User: The target is an Hpt domain-containing protein from Sphingomonadales: MALVRPSASSRRCAMQDVDQQRIAQLLTLLGEERLLALGEQFAAALRDLPTQPPAHIGEILHRLKGSAASLGFPGIAGHLAAAEIGDYQLPQLAGHADGIAPCLLAAIHEASRQR

The starting nanobody, numbered sequentially along its chain, is: QVQLVESGGGLVQAGGSLRLSCAASGNLFDLNVMGWYRQTPGSQRELVATIFRLAIFGAGNTNYVDSVKGRFTISGDNAKNTVYLQMSSLKPEDTAVYYCNLENFGGTPSDTPQYWGQGTQVTVSS

Here is the predicted structure of the unmutated complex.
């Protein structure tokens, strides 16, 4: 029983539909270090969306949608699909970038406990 | 469905070089891992090298088994859906059948099909 609580300002995974099984598969194949590096690349791509030239944004959204689903973020894939048709704003989508690493770490920790 | 076609194997003297190629065709997802495994009779397949491919980012991270680091290089040509294994400073213990592998990562956990080539023999003589 813990008598001291963690700081309330700690970053935690806020996403409800992270694909735990997919992330566990990727952890087995890639290992923790490489999986987190891939997550950082994906997060950076999300952050960059509002600055992309309009001529390229449709292709970028489409490819990121597939990447999001494959990496175990089906909720973000849904937002990317909505952004493709103008029903989701690019700054809101970029705002999910900071959640990627905490959610990968949480899923990695869960997969490691089940070993 | 994905098909893999390997080429480039053969007989080479110790110290020599070979370049293996693996061309993928069919329905590739945006995230896939391609790589090379090798097998000698009586043993399980051993990972040699992999390259992680996420379509938006181009060239992905590579990984090698320790026994080939500094001697083998995996690379890719995304336009051709082809990966290469450049093998240098070959040793007799590198003799094996080399198999190309692709693991495709679809949008659901059950959609992770894995494909193998038929293998190409590499023989390194003393």
């Amino acid at each position: 029983m813990a008598l001291v609580r963690p700081s309330a300002s700690s970053r935690r995974c806020a996403m409800q539909d992270v694909d735990q099984q997919r992330i566990a598969q990727l952890l087995t194949l890639l290992g923790e270090e490489r999986l987190l590096a891939l997550g950082e690349q994906f997060a950076a791509a999300l952050r960059d969306l509002p600055t992309q030239p309009p001529a390229h944004i449709g292709e970028i959204l489409h490819r990121l949608k597939g990447s999001a689903a494959s990496l175990g973020f089906p909720g973000i894939a849904g937002h990317l699909a909505a952004a493709e048709i103008g029903d989701y704003q690019l700054p809101q989508l970029a705002g999910h970038a900071d959640g990627i690493a905490p959610c990968l770490l949480a899923a990695i920790h869960e997969a490691s406990r089940q070993r | 469905q994905v098909q893999l076609v390997e080429s480039g194997g053969g007989l080479v003297q110790a110290g020599g070089s070979l370049r293996l190629s693996c061309a993928a065709s069919g329905n590739l997802f945006d995230l896939n891992v391609m790589g090379w495994y090798r097998q000698t009779p009586g043993s399980q397949r051993e990972l040699v090298a992999t390259i992680f491919r996420l379509a938006i980012f181009g060239a992905g991270n590579t990984n090698y088994v320790d026994s080939v680091k500094g001697r083998f290089t995996i690379s890719g040509d995304n336009a051709k859906n082809t990966v290469y294994l450049q093998m240098s400073s070959l040793k007799p213990e590198d003799t094996a059948v080399y198999y190309c592998n692709l693991e495709n990562f679809g949008g659901t956990p059950s959609d992770t099909p894995q494909y193998w080539g038929q293998g190409t023999q590499v023989t390194v003589s003393s």

Advisor: All structures and outcomes here are computed, so each verdict reflects a predicted interface rather than a laboratory measurement.

User: The first trial is F105Q/P109Q, both in the binder's CDR3. What happens?

Advisor: The pair is predicted to be harmful. Two nonpolar side chains become polar amides, but neither design settles into a reliable pose, so contacts cannot explain the decline. The starting design remains the baseline.

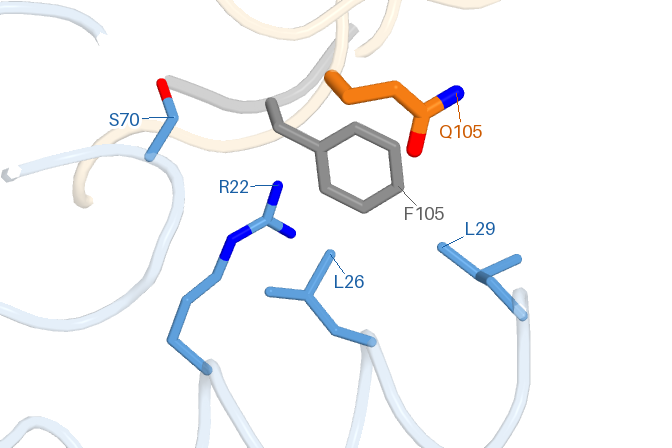
F105Q with target Arg22, Leu26, Leu29 and Ser70, showing the old side chain in gray, the new one in orange and target residues in blue. Only one of the repeated predictions is pictured each time, with dashes for its possible hydrogen bonds; the text counts only contacts that most of the models share.

User: What about E103S, also in CDR3?

Advisor: Computed binding goes down, and the substitution is dropped. The pose is uncertain with either residue, leaving only the observation that trading this negative charge for a small hydroxyl does not help.

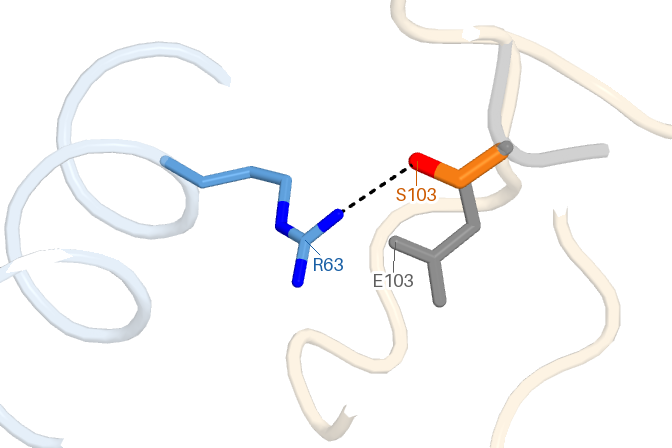
E103S near target Arg63, with the old binder laid onto the new pose.

User: How does F52V in CDR2 fare?

Advisor: It is predicted to be helpful and becomes the baseline. The Phe52 design has no dependable placement, whereas the binder's Val52 rests against target Leu30 and Leu38. A compact, branched hydrocarbon plausibly fits well between these leucines.

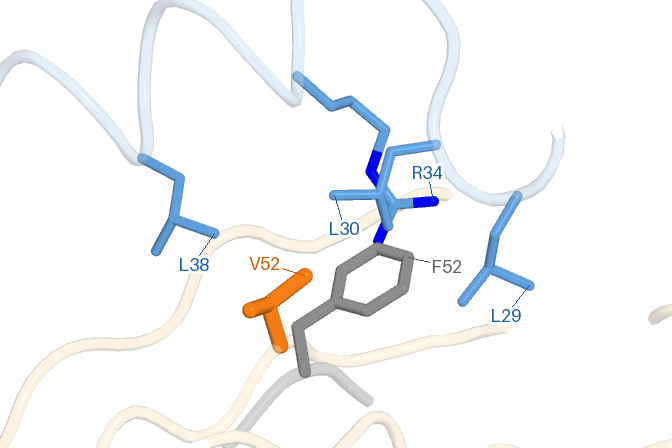
F52V with target Leu29, Leu30, Arg34 and Leu38.

User: And E103I on that baseline?

Advisor: Computed binding rises sharply. The binder's Glu103 only grazes target Leu29, while Ile103 packs against it. Since serine here is unfavorable in the starting design, the benefit probably comes from adding a hydrophobic surface and not simply from removing a charge. The baseline now carries F52V/E103I.

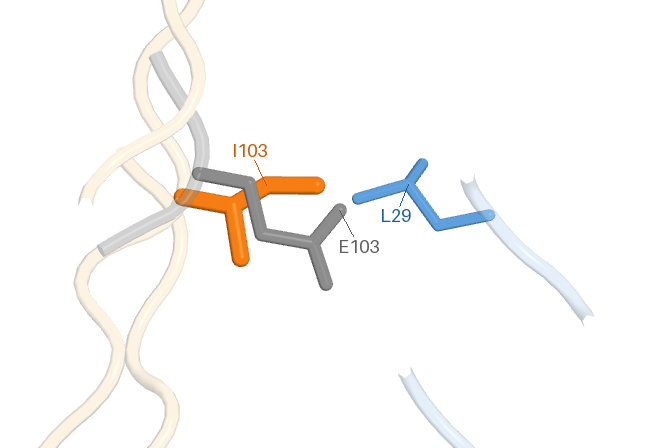
E103I beside target Leu29.

User: What does I51P do in CDR2?

Advisor: The predicted effect is strongly negative, so Ile51 stays. The binder's Ile51 only brushes target Arg34, and Pro51 has no consistent contact, yet the whole pose moves. Binder Val33 switches from target Leu29 to Leu30, and binder Asp30 and Leu31 lose target Gly66 and Leu26, respectively. New packing against target Arg34 and Leu64 does not compensate. Proline restricts the backbone and lacks an amide hydrogen, so it may distort the strand leading into CDR2.

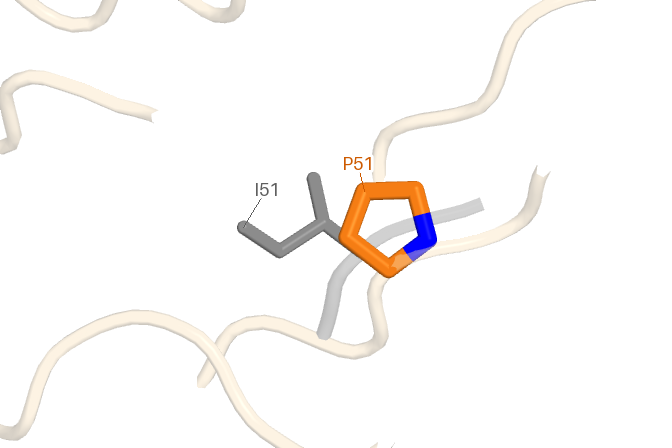
I51P, with the old binder laid onto the new pose and no target residue close enough to draw.

User: Suppose position 52 returns to phenylalanine, with V52F?

Advisor: That is predicted to be very harmful, and Val52 is kept. The ring retains target Leu30 and Leu38 and even reaches Leu26, but the binder's framework residue Asn61 loses its hydrogen bond to target Arg34. The extra bulk may hold neighboring residues out of place, which would fit both trials at this position.

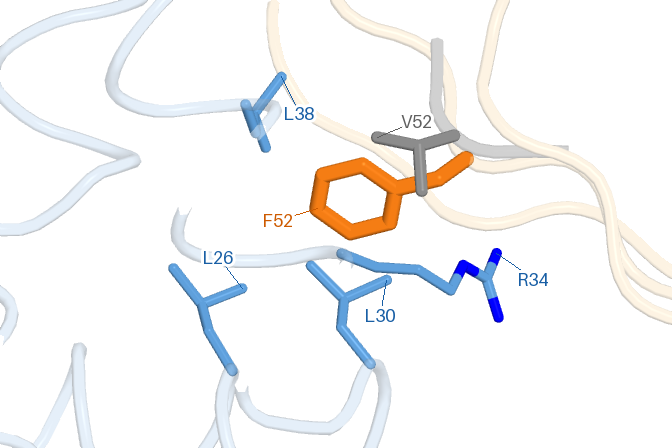
V52F with target Leu26, Leu30, Arg34 and Leu38.

User: What comes of A55S in CDR2?

Advisor: It is predicted to be harmless, with no real gain, so the baseline stands. The binder's Ala55 lightly touches target Arg63 and Ser67, and Ser55 only skims Arg63. A hydrogen bond appears between binder Asp30 and target Ser67 without changing the verdict.

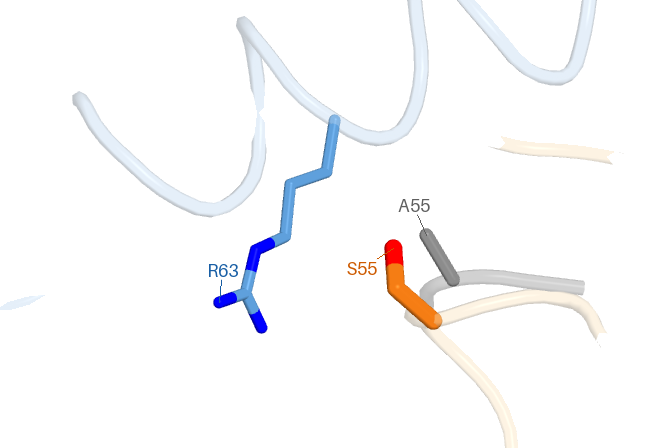
A55S beside target Arg63.

User: How about F57M/P109Q, in CDR2 and CDR3?

Advisor: Computed binding falls, and neither is kept. The binder's Phe57 lies against target Gln41 and Ala45, while Met57 keeps only Gln41. Binder Pro109 packs against target Asp19, Gln21 and Arg22 and makes a backbone hydrogen bond to Gln25, whereas Gln109 merely grazes Arg22. Both rings give way to flexible chains that cover less of the target, so either substitution could be responsible.

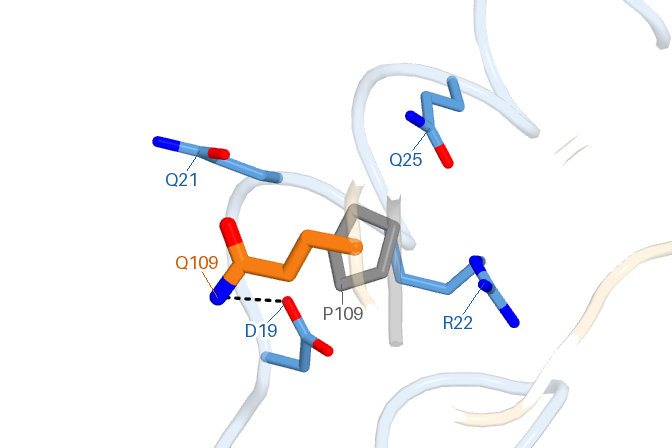
P109Q with target Asp19, Gln21, Arg22 and Gln25.

User: What is the effect of F105L?

Advisor: The predicted effect is negative, so Phe105 remains. This binder residue packs against target Arg22, Leu26 and Leu29, and its backbone hydrogen-bonds to Ser70. Leu105 holds only the two leucines. Binder Gly107 gains a backbone bond to target Arg22 as Thr108 loses one, and binder Leu31 and Pro109 come away from target Leu26 and Asp19, respectively. Hydrophobicity alone seems insufficient, and the shape of the phenyl ring may help position the loop.

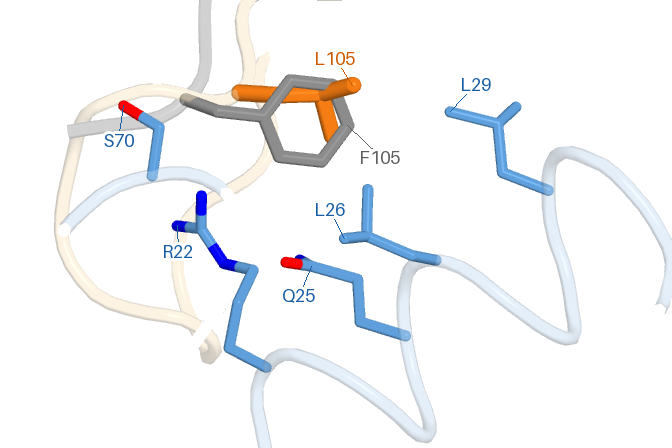
F105L with target Arg22, Gln25, Leu26, Leu29 and Ser70.

User: And G106D/T108A, further along CDR3?

Advisor: Together they are predicted to be harmful and are left out. Both binder positions keep their backbone hydrogen bonds to target Arg22, and Asp106 adds a salt bridge to it, so the contacts do not account for the loss. Losing glycine's backbone freedom or threonine's side chain could matter, but this trial cannot separate them.

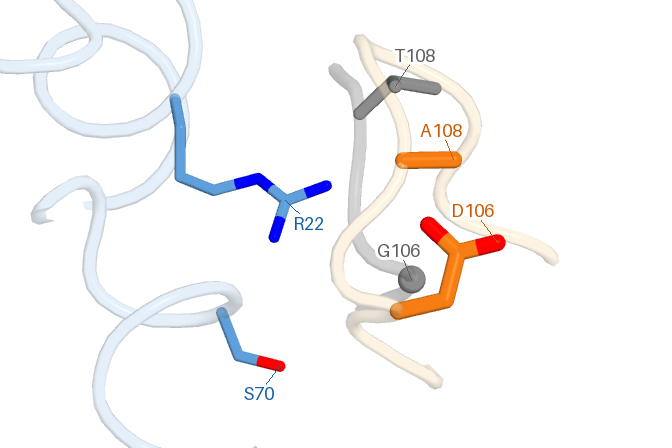
G106D/T108A with target Arg22 and Ser70.

User: What does F105W give?

Advisor: Computed binding drops steeply, and the baseline is unchanged. The binder's Trp105 keeps target Leu26 and Leu29 and adds Gln25, but gives up the Arg22 packing and the Ser70 hydrogen bond. Binder Gly106 and Thr108 both lose their backbone bonds to target Arg22, and binder Leu31 leaves target Leu71, despite some new packing by binder Phe57 and Pro109. With both a smaller and a larger residue faring worse, this site appears to suit phenylalanine's size.

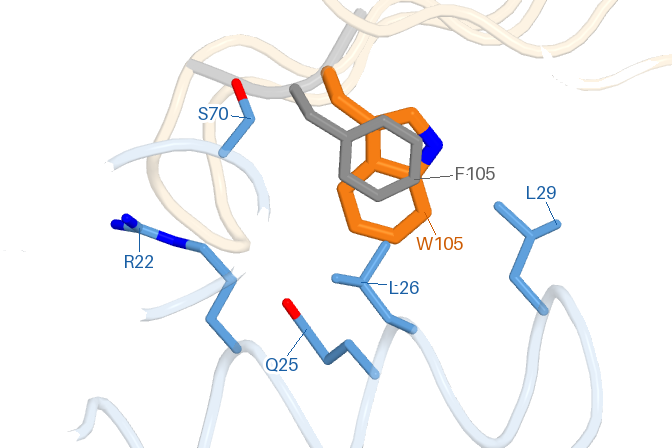
F105W with target Arg22, Gln25, Leu26, Leu29 and Ser70.

User: How does A55K turn out?

Advisor: The predicted effect is neutral, and it is not adopted. The binder's Lys55 has only a glancing contact with target Arg63 and drops alanine's light touch on Ser67. A positive charge near arginine might repel, but the long side chain may have room to point into solvent.

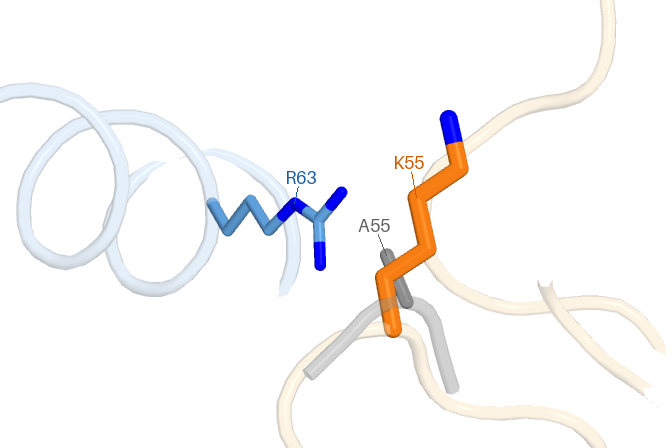
A55K beside target Arg63.

User: What about A55S/T108S?

Advisor: Computed binding is essentially unchanged, so the baseline holds. The binder's Ser55 brushes target Arg63 and Ser67 as alanine does, and binder Ser108 preserves the backbone hydrogen bond to target Arg22. That bond uses the main chain, which may be why threonine's methyl group seems dispensable.

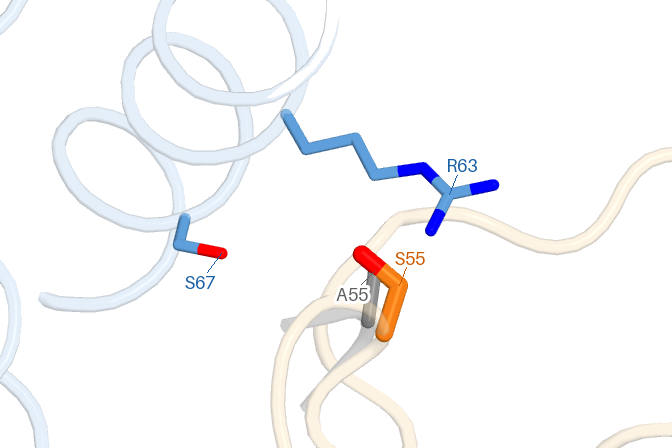
A55S with target Arg63 and Ser67.

User: What happens with L31F in CDR1?

Advisor: It is predicted to be harmless but no better, and Leu31 stays. The binder's Phe31 keeps leucine's contacts with target Leu26, Ser70 and Leu71 and adds Leu38. Elsewhere, binder Asn61 reaches target Leu38 and binder Gly106 makes a backbone bond to target Ser70, while binder Asp30 and Ile56 lose target Gly66 and Leu64, respectively. The gains and losses may simply cancel.

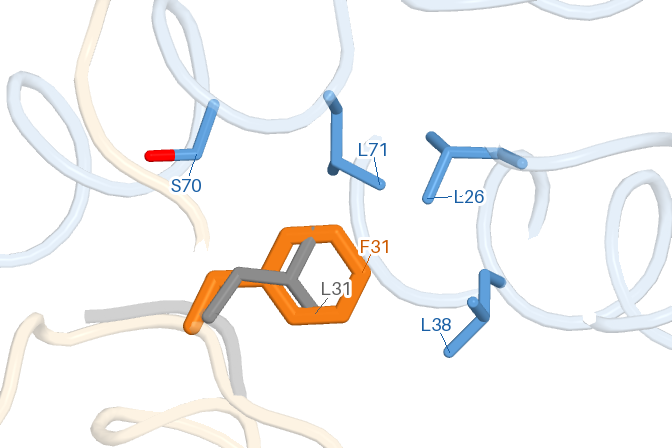
L31F with target Leu26, Leu38, Ser70 and Leu71.

User: And I56Q in CDR2?

Advisor: Computed binding stays about level, and the substitution is not carried forward. The binder's Gln56 lies against target Arg63 and Leu64 just as Ile56 does. Glutamine's methylene groups can probably supply similar packing while its amide stays near water.

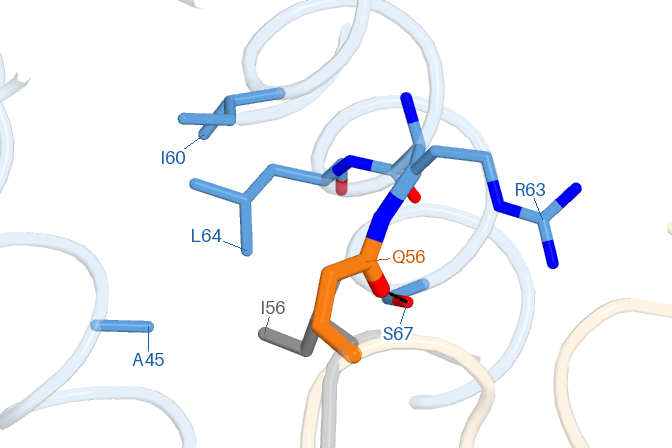
I56Q with target Ala45, Ile60, Arg63, Leu64 and Ser67.

User: How does N104D/G107P in CDR3 compare?

Advisor: The predicted effect is positive, and both substitutions join the baseline. Binder position 104 has no persistent target contact as either residue. Binder Gly107 grazes target Ala69, and Pro107 grazes both Ala69 and Ser70, too small a change to explain much. Proline might stiffen the loop in a useful shape, or aspartate might stabilize it, but neither is tested alone.

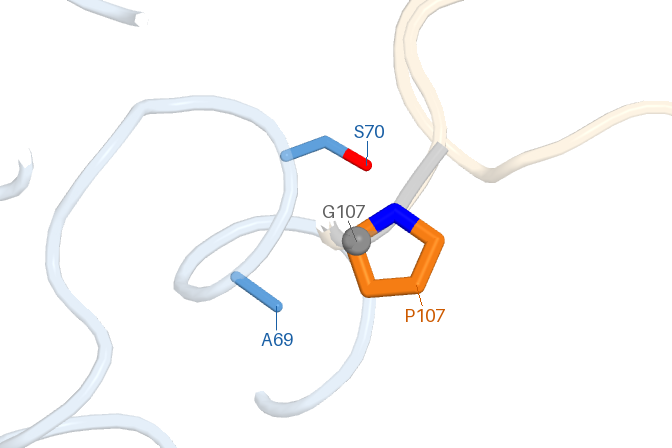
G107P with target Ala69 and Ser70.

User: What does I51P/A55S do to this baseline?

Advisor: The combination is predicted to be harmful and is discarded. The binder's Pro51 skims target Arg34 as Ile51 does, and binder Ser55 keeps the backbone hydrogen bond that Ala55 makes to target Arg63 in this baseline. Binder Thr50 gains a backbone bond to target Arg34, but binder Asn61 loses a hydrogen bond to that arginine, and binder Phe57 loses target Phe42. Proline is the likelier cause, given how each substitution fares alone on the earlier baseline.

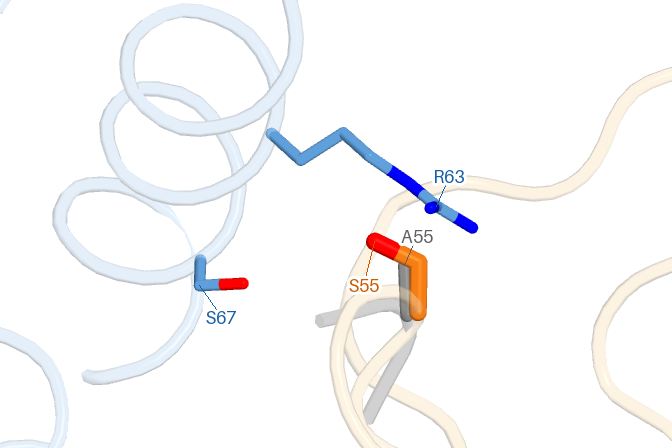
A55S with target Arg63 and Ser67.

User: Which design comes out best, and what does this target want from a binder?

Advisor: The best carries F52V/E103I/N104D/G107P, with a confidently modelled interface and far better computed binding than the start. Its sequence is: QVQLVESGGGLVQAGGSLRLSCAASGNLFDLNVMGWYRQTPGSQRELVATIVRLAIFGAGNTNYVDSVKGRFTISGDNAKNTVYLQMSSLKPEDTAVYYCNLIDFGPTPSDTPQYWGQGTQVTVSS

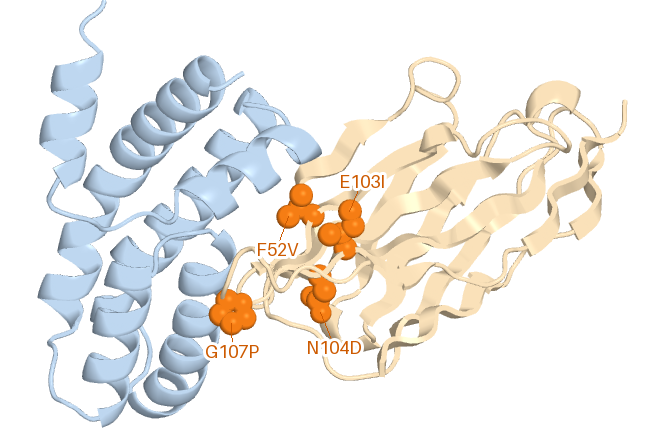
The final complex, with the target in pale blue, the binder in pale orange and side chains that differ from the start as orange spheres.

The predictions favor well-fitted hydrophobic side chains on the target's helical leucines. The binder does best with compact Val52 against target Leu30 and Leu38, Ile103 against target Leu29, and Phe105 across target Arg22, Leu26 and Leu29. Binder Leu31, which can also be phenylalanine, covers target Leu26, Ser70 and Leu71.

Around this core, target Arg22 hydrogen-bonds to the backbone of binder Gly106 and Thr108, and target Arg34 to binder Thr50 and Asn61. Binder Phe57 covers target Gln41, Phe42 and Ala45, while binder Pro109 sits against target Asp19, Gln21 and Arg22. Keeping those two rings is favored, as is adding Asp104 with Pro107, though the evidence comes only from paired substitutions. There is more freedom in the binder at 55, which accepts serine or lysine, at 56, which accepts glutamine, and at 108, where serine appears tolerated.

The predictions argue against binder proline at 51, phenylalanine at 52, glutamate or serine at 103, and leucine or tryptophan at 105. An added contact, even a salt bridge, does not guarantee better computed binding, and the modelled interface favors side chains that fit while preserving the hydrogen bonds to target Arg22 and Arg34.